Biochemist: The target is acyl-coenzyme A thioesterase THEM4 from Actinomycetota: MSTRTELPPPAPLPVLPTGGDGPMGPHGSGCFGCGPEHPSGLHLAFVRTGDVIRATVHLGKRFQGAPGLAHGGIVSTILDDLSGAVPVALGQRAVTAKLEVDFTAPVLLGRDLVAEAWLETFEGRKIRIVSRLLDDGRVLAVGRALFLTVPREHFAGPAASASASSIAP

The starting nanobody, numbered sequentially along its chain, is: QVQLQESGGGLVQAGGSLRLSCAASGTTDDIIETGWYRQAPGKERELVAGINNFGDTFYADSVKSRFTISRDNAKNTVYLQMNSLKPEDTAVYYCAALVALGRLTQYWGQGTQVTVSS

A model of the two together, with the target as the first chain:
């Protein structure tokens, strides 16, 4: 029997640099997950409430995997992109080093889903994040991510190195 | 453990300037942000300015363009330059450091009084 759906409680998140609760900006206008201008993307909109970052998610037919179900890769993208908002709330520039996803129940198309992510631990360069996807309180998938902090220049083309074009404003 | 020592507070006339310093000592390698907060009598403590380990800065709207936060990594010291001071800036100013060592822990200084007279 797996206990991988049991998750640790959220670790506290700071007010800086994002100013606390409320909507969070996308980490890039062209991001497939949260970019508002991506022509084919998920258009996720993240909201911070205390120590948890949430998005409401609605998946239509263009995200289908098996008939009537969301593609597992799309579920993984949701959890990865949402998890990336946690380093943003910490004022940290970080990239995904590892993502594990446990798929515990079918993810139906056409449902109003909730995705949540929160900090587990932050030590050295390592930011460990847990996430889940819910349908009316039922856990459908669980993510465990390792993000590694990187220098500001990691995301650069030259134009991006002096101003953050990630999720942070 | 991180210890924070503020200095630079005092009495100043409106329109004047002060520079606050926050010197950090102890296990400072894991500080991911340092901030200045202030609390006036009868009010809630509010964030004034912050700087993270990447050098990104944040300012409350009430102090933008008048206050500047900066950091000297060699001295483990964060500065708050306060210009064009107003009576409304009168408060106890606290330095706070957020440390990431497994858990996130916030450490506070004892505070320094800033009084702006008209």
């Amino acid at each position: 029997m797996s206990t991988r759906t049991e998750l640790p409680p959220p670790a506290p998140l700071p007010v800086l640099p994002t100013g606390g609760d409320g909507p969070m900006g996308p980490h890039g206008s062209g991001c497939f997950g949260c970019g508002p201008e991506h022509p084919s993307g998920l258009h996720l909109a993240f909201v911070r409430t205390g120590d948890v970052i949430r998005a409401t998610v609605h998946l239509g037919k263009r995200f289908q995997g098996a008939p009537g179900l969301a593609h597992g890769g799309i579920v993984s993208t949701i959890l990865d992109d949402l998890s990336g908002a946690v380093p943003v709330a910490l004022g940290q520039r970080a990239v995904t080093a590892k993502l594990e996803v446990d798929f515990t129940a079918p993810v139906l198309l056409g449902r109003d889903l909730v995705a949540e992510a929160w900090l587990e631990t932050f030590e050295g360069r390592k930011i460990r994040i847990v996430s889940r996807l819910l349908d009316d309180g039922r856990v459908l998938a669980v993510g465990r991510a390792l993000f590694l902090t990187v220098p500001r220049e990691h995301f650069a083309g030259p134009a991006a190195s002096a101003s953050a074009s990630s999720i942070a404003p | 453990q991180v210890q924070l020592q503020e200095s630079g507070g005092g009495l100043v006339q409106a329109g004047g300037s002060l520079r606050l310093s926050c010197a950090a000592s102890g296990t400072t390698d894991d500080i991911i942000e340092t901030g200045w907060y202030r609390q006036a009598p009868g009010k809630e403590r509010e964030l004034v300015a912050g700087i993270n380990n990447f050098g990104d800065t944040f300012y409350a709207d009430s102090v933008k363009s008048r206050f500047t936060i900066s950091r000297d990594n060699a001295k483990n010291t964060v500065y708050l330059q306060m210009n064009s001071l107003k009576p409304e800036d009168t408060a106890v100013y606290y330095c706070a450091a957020l440390v990431a060592l497994g858990r996130l822990t916030q450490y506070w200084g004892q505070g320094t009084q800033v009084t702006v007279s008209s």

Structural biologist: All structures and binding effects here are computational predictions, with no experimental measurements behind them.

Biochemist: The first round mutates the binder with G102->D. Is that predicted to improve or spoil binding?

Structural biologist: To spoil it badly. G102, in CDR3, makes a backbone-to-backbone hydrogen bond with the target's F122, on a strand. With aspartate, no reliable pose emerges. Such a close backbone approach may leave little room for a side chain.

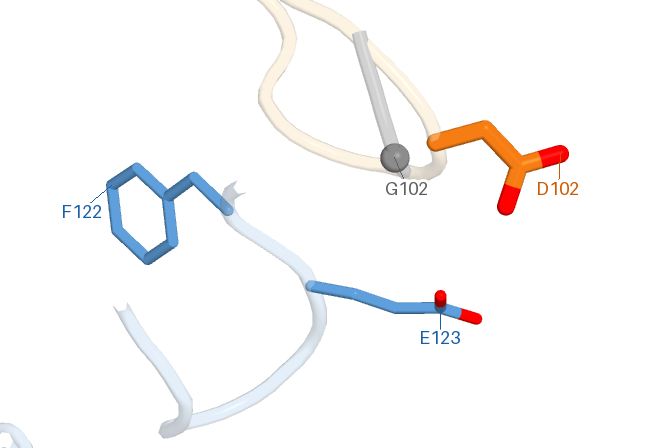
G102->D laid onto the baseline pose beside F122 and E123, with old side chains gray, new ones orange and target residues blue. In every panel, a dashed line is a polar contact in that particular model; the discussion ignores those that don't recur across predictions.

Biochemist: Are F54->L and G102->Y together a favourable change?

Structural biologist: No, the prediction is strongly unfavourable. F54, in CDR2, rests against the target's Q92 and R93. The pair replaces that flat ring with a branched chain and adds bulk at the glycine. The pose becomes uncertain, and either mutation could be responsible.

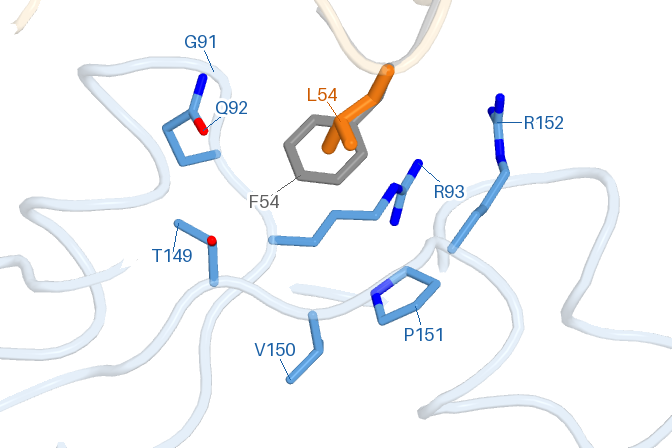
F54->L laid onto the baseline pose near the target's Q92 and R93.

Biochemist: F54->N with D56->G: gain, loss or wash?

Structural biologist: A large predicted loss. The binder's D56 forms salt bridges with the target's R93 and R152. Removing both its charge and the nearby ring leaves no dependable pose, plausibly because CDR2 has little left to hold those arginines.

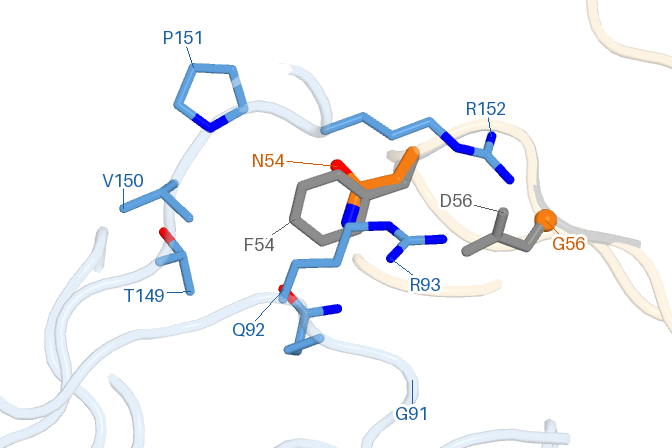
F54->N and D56->G laid onto the baseline pose near the target's R93 and R152.

Biochemist: Is F54->L with L101->I likely to strengthen binding?

Structural biologist: No, it probably weakens it. L101, in CDR3, lies against the target's E123. Both mutations preserve hydrophobic character, yet the binder can't be placed with confidence. Shape may matter, though their effects can't be separated.

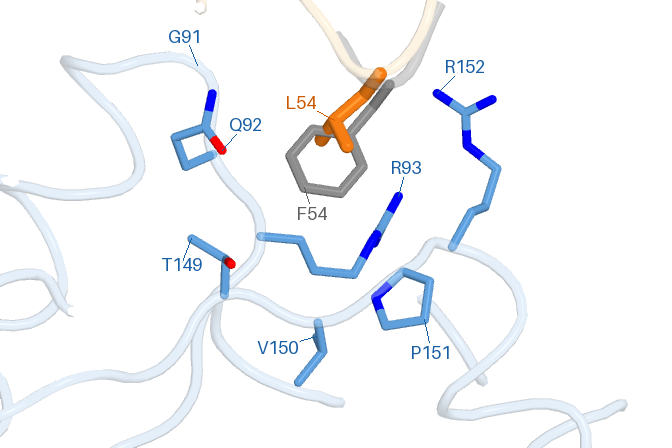
F54->L near the target's Q92 and R93.

Biochemist: Does N53->L tend to help or hurt?

Structural biologist: It is predicted to hurt a great deal. N53, in CDR2, hydrogen-bonds to the target's Q92. Leucine is similar in size but cannot make that side-chain bond, and no convincing pose remains. The polar amide appears important.

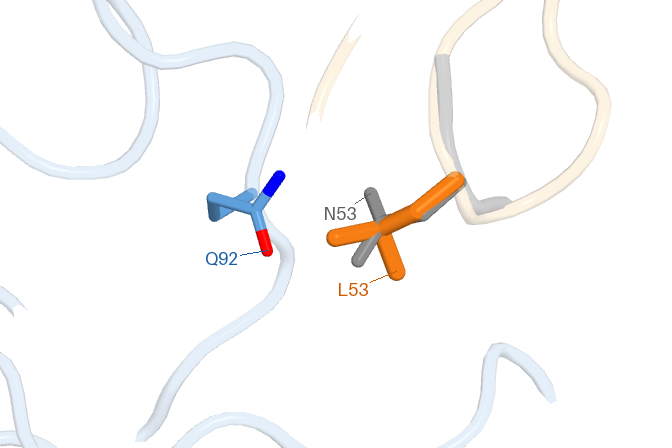
N53->L laid onto the baseline pose beside the target's Q92.

Biochemist: Would F54->Y be favourable?

Structural biologist: Yes, it is predicted to be, and it becomes the baseline. Tyrosine keeps the contacts with the target's Q92 and R93 and extends to P151 and R152. It hydrogen-bonds to the backbones of R93 and V150, while its own backbone bonds to R152. The added hydroxyl probably anchors the ring between these stretches of chain.

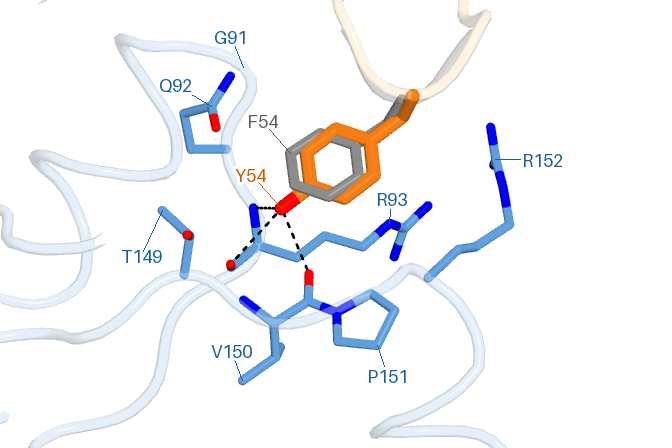
F54->Y among the target's Q92, R93, V150, P151 and R152.

Biochemist: What is the verdict on Y54->N?

Structural biologist: A large computed loss, with no trustworthy pose. Asparagine can hydrogen-bond, but presumably lacks the reach and surface to span the target's R93 and P151 as tyrosine does.

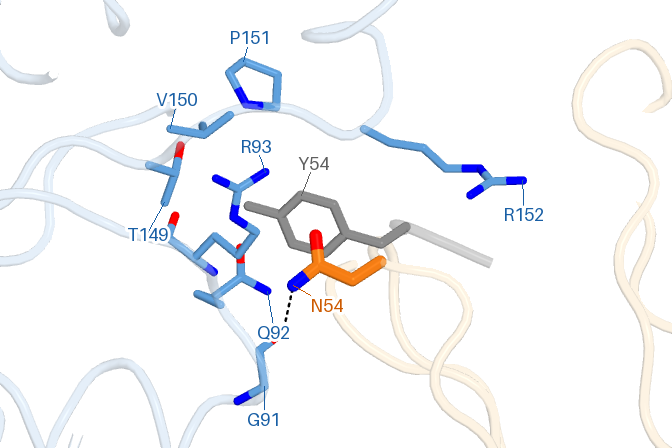
Y54->N near the target's R93, V150 and P151.

Biochemist: Are E33->F and L101->T likely to strengthen binding?

Structural biologist: Yes, likely, and both carry forward. In CDR1, E33 touches the target's L16, whereas F33 covers L16 and P17, a nonpolar patch that plausibly prefers an uncharged partner. Binder position 101 only grazes the target's F122 and E123, before and after. The binder's L47 and F58 leave L16 and gain P17 and T18 respectively, and its N52 loses a hydrogen bond to the target's G91 backbone. Neither mutation can take sole credit.

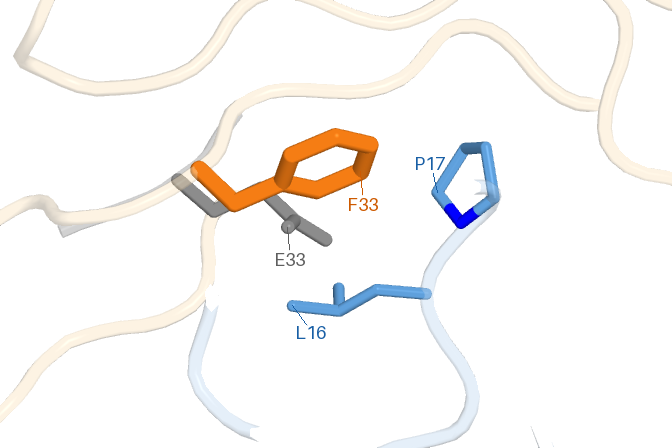
E33->F beside the target's L16 and P17.

Biochemist: Do I32->P and T101->V improve or spoil things?

Structural biologist: They are expected to spoil binding. I32, in CDR1, nestles against the target's Q92 and F122. Proline keeps F122 and makes a backbone hydrogen bond to Q92, while V101 has no lasting contact. The pose shifts: the binder gains contacts with G91 and T149, but N53 and Y54 let go of Q92, and F33 of P17. Those losses may outweigh the gains.

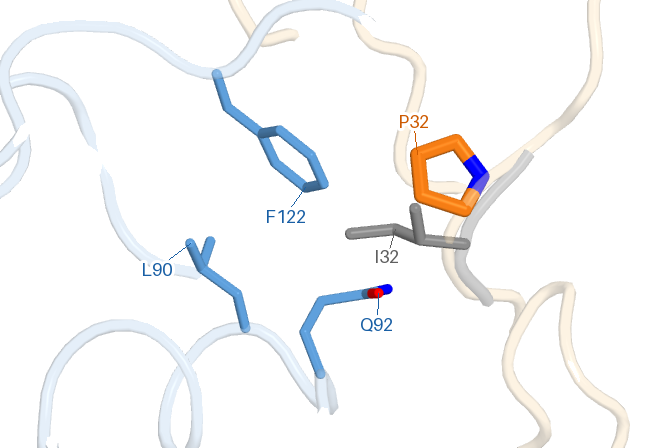
I32->P near the target's L90, Q92 and F122.

Biochemist: Is Y54->H a favourable mutation?

Structural biologist: No, it is markedly unfavourable in the model. Histidine still bonds to the target's R93 and V150 backbones, and adds a bond to Q92 and contact with T149. However, it loses P151 and R152, and the binder's I32 comes off Q92. The smaller ring seems unable to fill the site, whatever hydrogen bonds it makes.

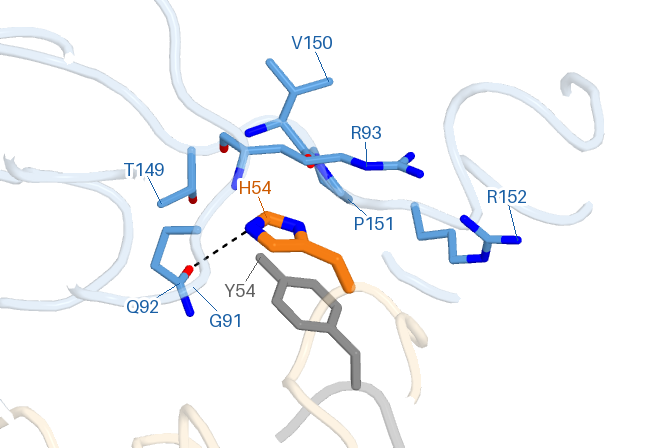
Y54->H among the target's Q92, R93, T149, V150, P151 and R152.

Biochemist: G102->A: gain, loss or wash?

Structural biologist: A large predicted loss. The backbone bond to the target's F122 disappears, and alanine merely brushes T121, F122 and E123. Even a methyl group appears too much, whether through crowding or by restricting the loop's backbone angles.

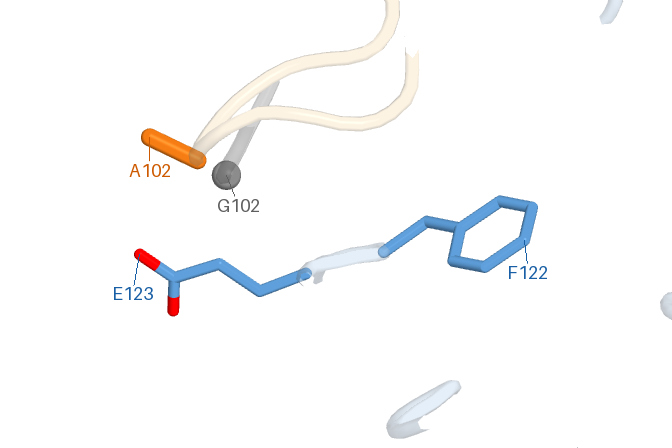
G102->A beside the target's F122 and E123.

Biochemist: Should Y54->R with D56->N strengthen binding?

Structural biologist: No, it probably weakens it severely, and the pose is unresolved. The pair removes the ring, neutralises the salt-bridging aspartate and brings positive charge toward the target's R93 and R152. Repulsion is a plausible contributor.

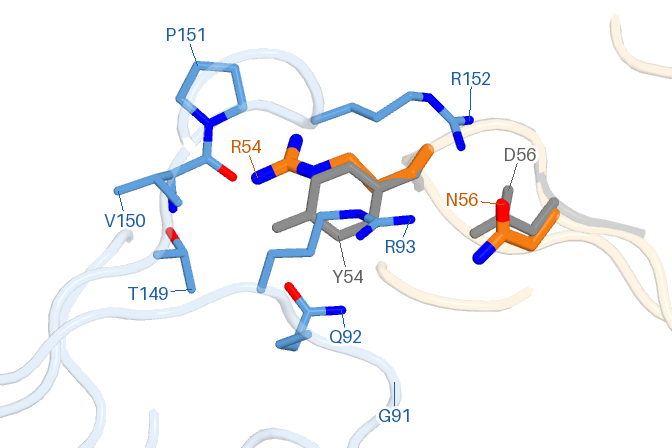
Y54->R and D56->N laid onto the baseline pose near the target's R93 and R152.

Biochemist: Do F33->I, F58->S and Q106->R help or hurt?

Structural biologist: Together they are predicted to help, giving a new baseline. Binder position 33 moves from the target's L16 and P17 to P14. S58, in CDR2, keeps P17 but gives up T18, and R106, in CDR3, skims P14 where glutamine had no stable contact. The binder's L47 regains L16, and its N52 and R103 bond to the backbones of G91 and P9 respectively. Smaller side chains may let this target loop settle better, but no mutation is isolated.

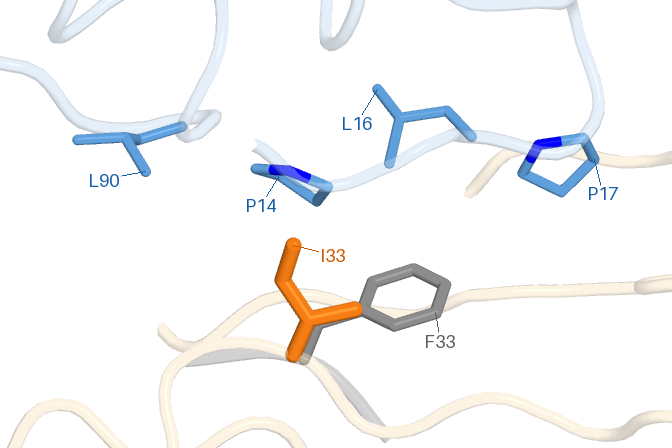
F33->I near the target's P14, L16 and P17.

Biochemist: Are D30->S and N52->T favourable?

Structural biologist: Yes, according to the prediction, and both join the baseline. The contacts don't explain it. Position 30, in CDR1, has no persistent contact either way. T52, in CDR2, only just reaches the target's G91, losing asparagine's hydrogen bond, and the binder's R103 loses its bonds to the P9 and P10 backbones.

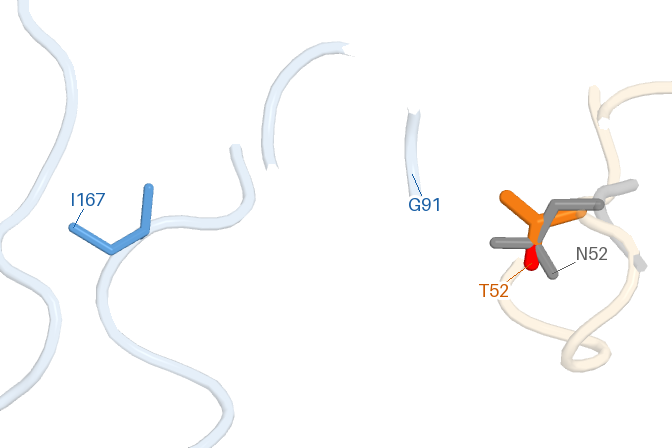
N52->T with the target's G91 and I167.

Biochemist: And S58->D with L98->D, gain or loss?

Structural biologist: A modelled loss. D58 touches the target's L16 as well as P17, but D98, in CDR3, gives up most of leucine's contact with P14. The binder's I32 gains L90, while its L104 leaves F122. Placing carboxylates against a nonpolar loop probably costs hydration with little in return.

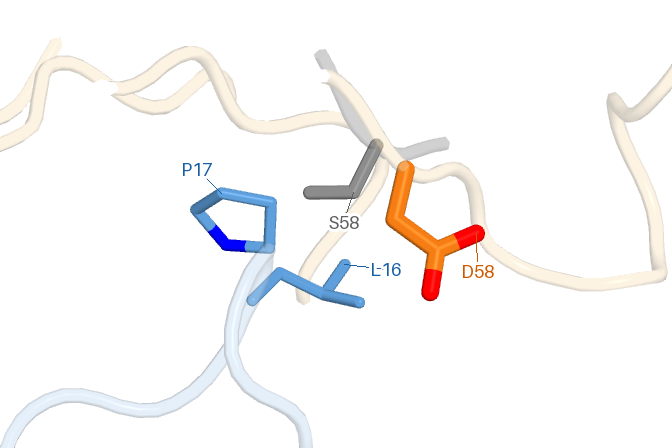
S58->D beside the target's L16 and P17.

Biochemist: Are D56->R, G102->N and L104->A likely to strengthen binding?

Structural biologist: No, they probably weaken it greatly, and no credible pose is found. They reverse the charge facing the target's R93 and R152, replace the glycine that pairs with F122, and trim a CDR3 leucine that covers L119 and F122. Any of these could contribute.

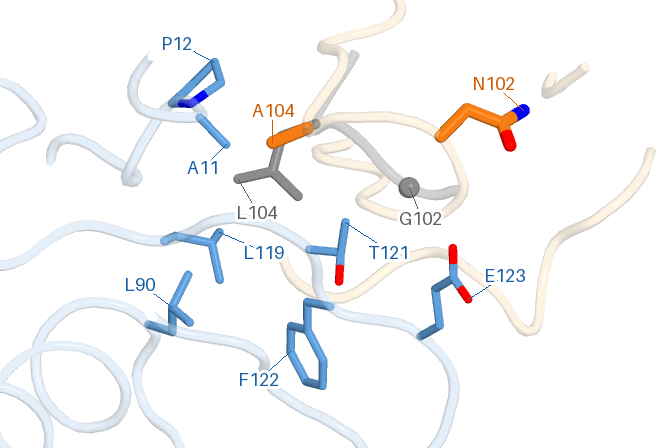
L104->A and G102->N near the target's L119, F122 and E123.

Biochemist: Do I33->Y and Y54->N improve or spoil binding?

Structural biologist: They are predicted to spoil it badly, leaving the pose undetermined. Isoleucine's contact with the target's P14 and tyrosine's network around R93 and V150 are both at stake. Y54->N was already very damaging alone, so this says little about Y33.

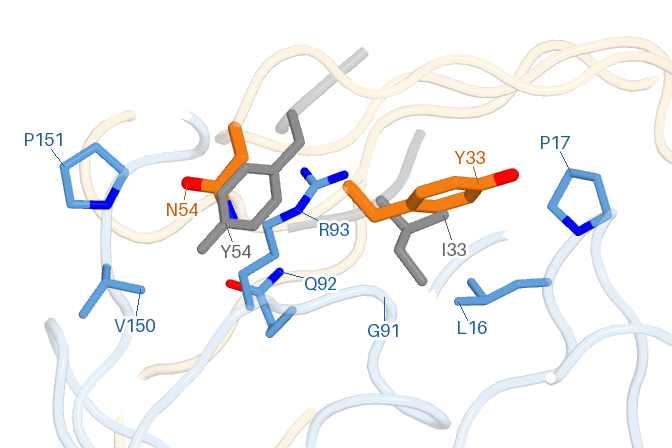
Y54->N and I33->Y near the target's L16, P17, R93 and V150.

Biochemist: Which design comes out best overall?

Structural biologist: The one carrying D30->S, E33->I, N52->T, F54->Y, F58->S, L101->T and Q106->R. Its predicted binding is far better than the start's, and its interface is modelled with confidence.

Its sequence is: QVQLQESGGGLVQAGGSLRLSCAASGTTDSIIITGWYRQAPGKERELVAGITNYGDTSYADSVKSRFTISRDNAKNTVYLQMNSLKPEDTAVYYCAALVATGRLTRYWGQGTQVTVSS

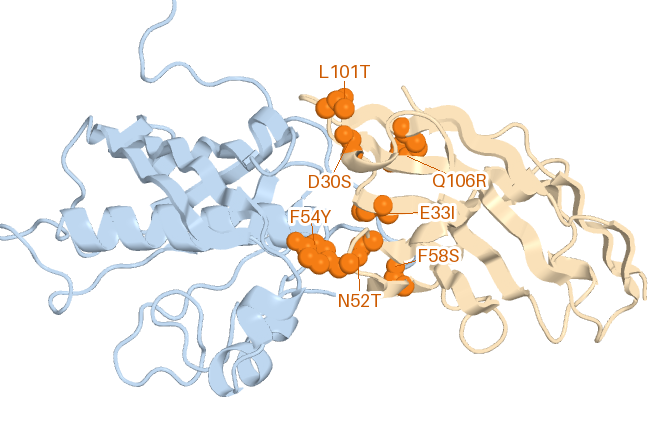
The whole final complex, with the target pale blue, the binder pale orange and side chains that differ from the start as orange spheres.

Biochemist: So what does this target want from a binder?

Structural biologist: Around the target's Q92, R93 and V150 to R152, the predictions favour tyrosine at binder position 54, combining a broad ring with hydrogen bonding. Beside it, they favour N53 for bonding to Q92 and an acidic D56 facing the arginines, although D56 is only ever changed alongside other residues.

At the target's F122 strand, they favour glycine at binder position 102. In the best design, both T101 and G102 bond to that strand through their backbones, with the binder's nonpolar I32, A100 and L104 against F122.

Along the target's P14 to P17 loop, they favour mostly aliphatic partners, the binder's I33, L47 and L98, with a small S58 alongside, though that evidence comes from combined mutations.

They argue against any side chain at binder position 102, smaller residues at 54 and a nonpolar one at 53. More tentatively, they discourage positive charge facing the target's arginines and acids against its nonpolar loop.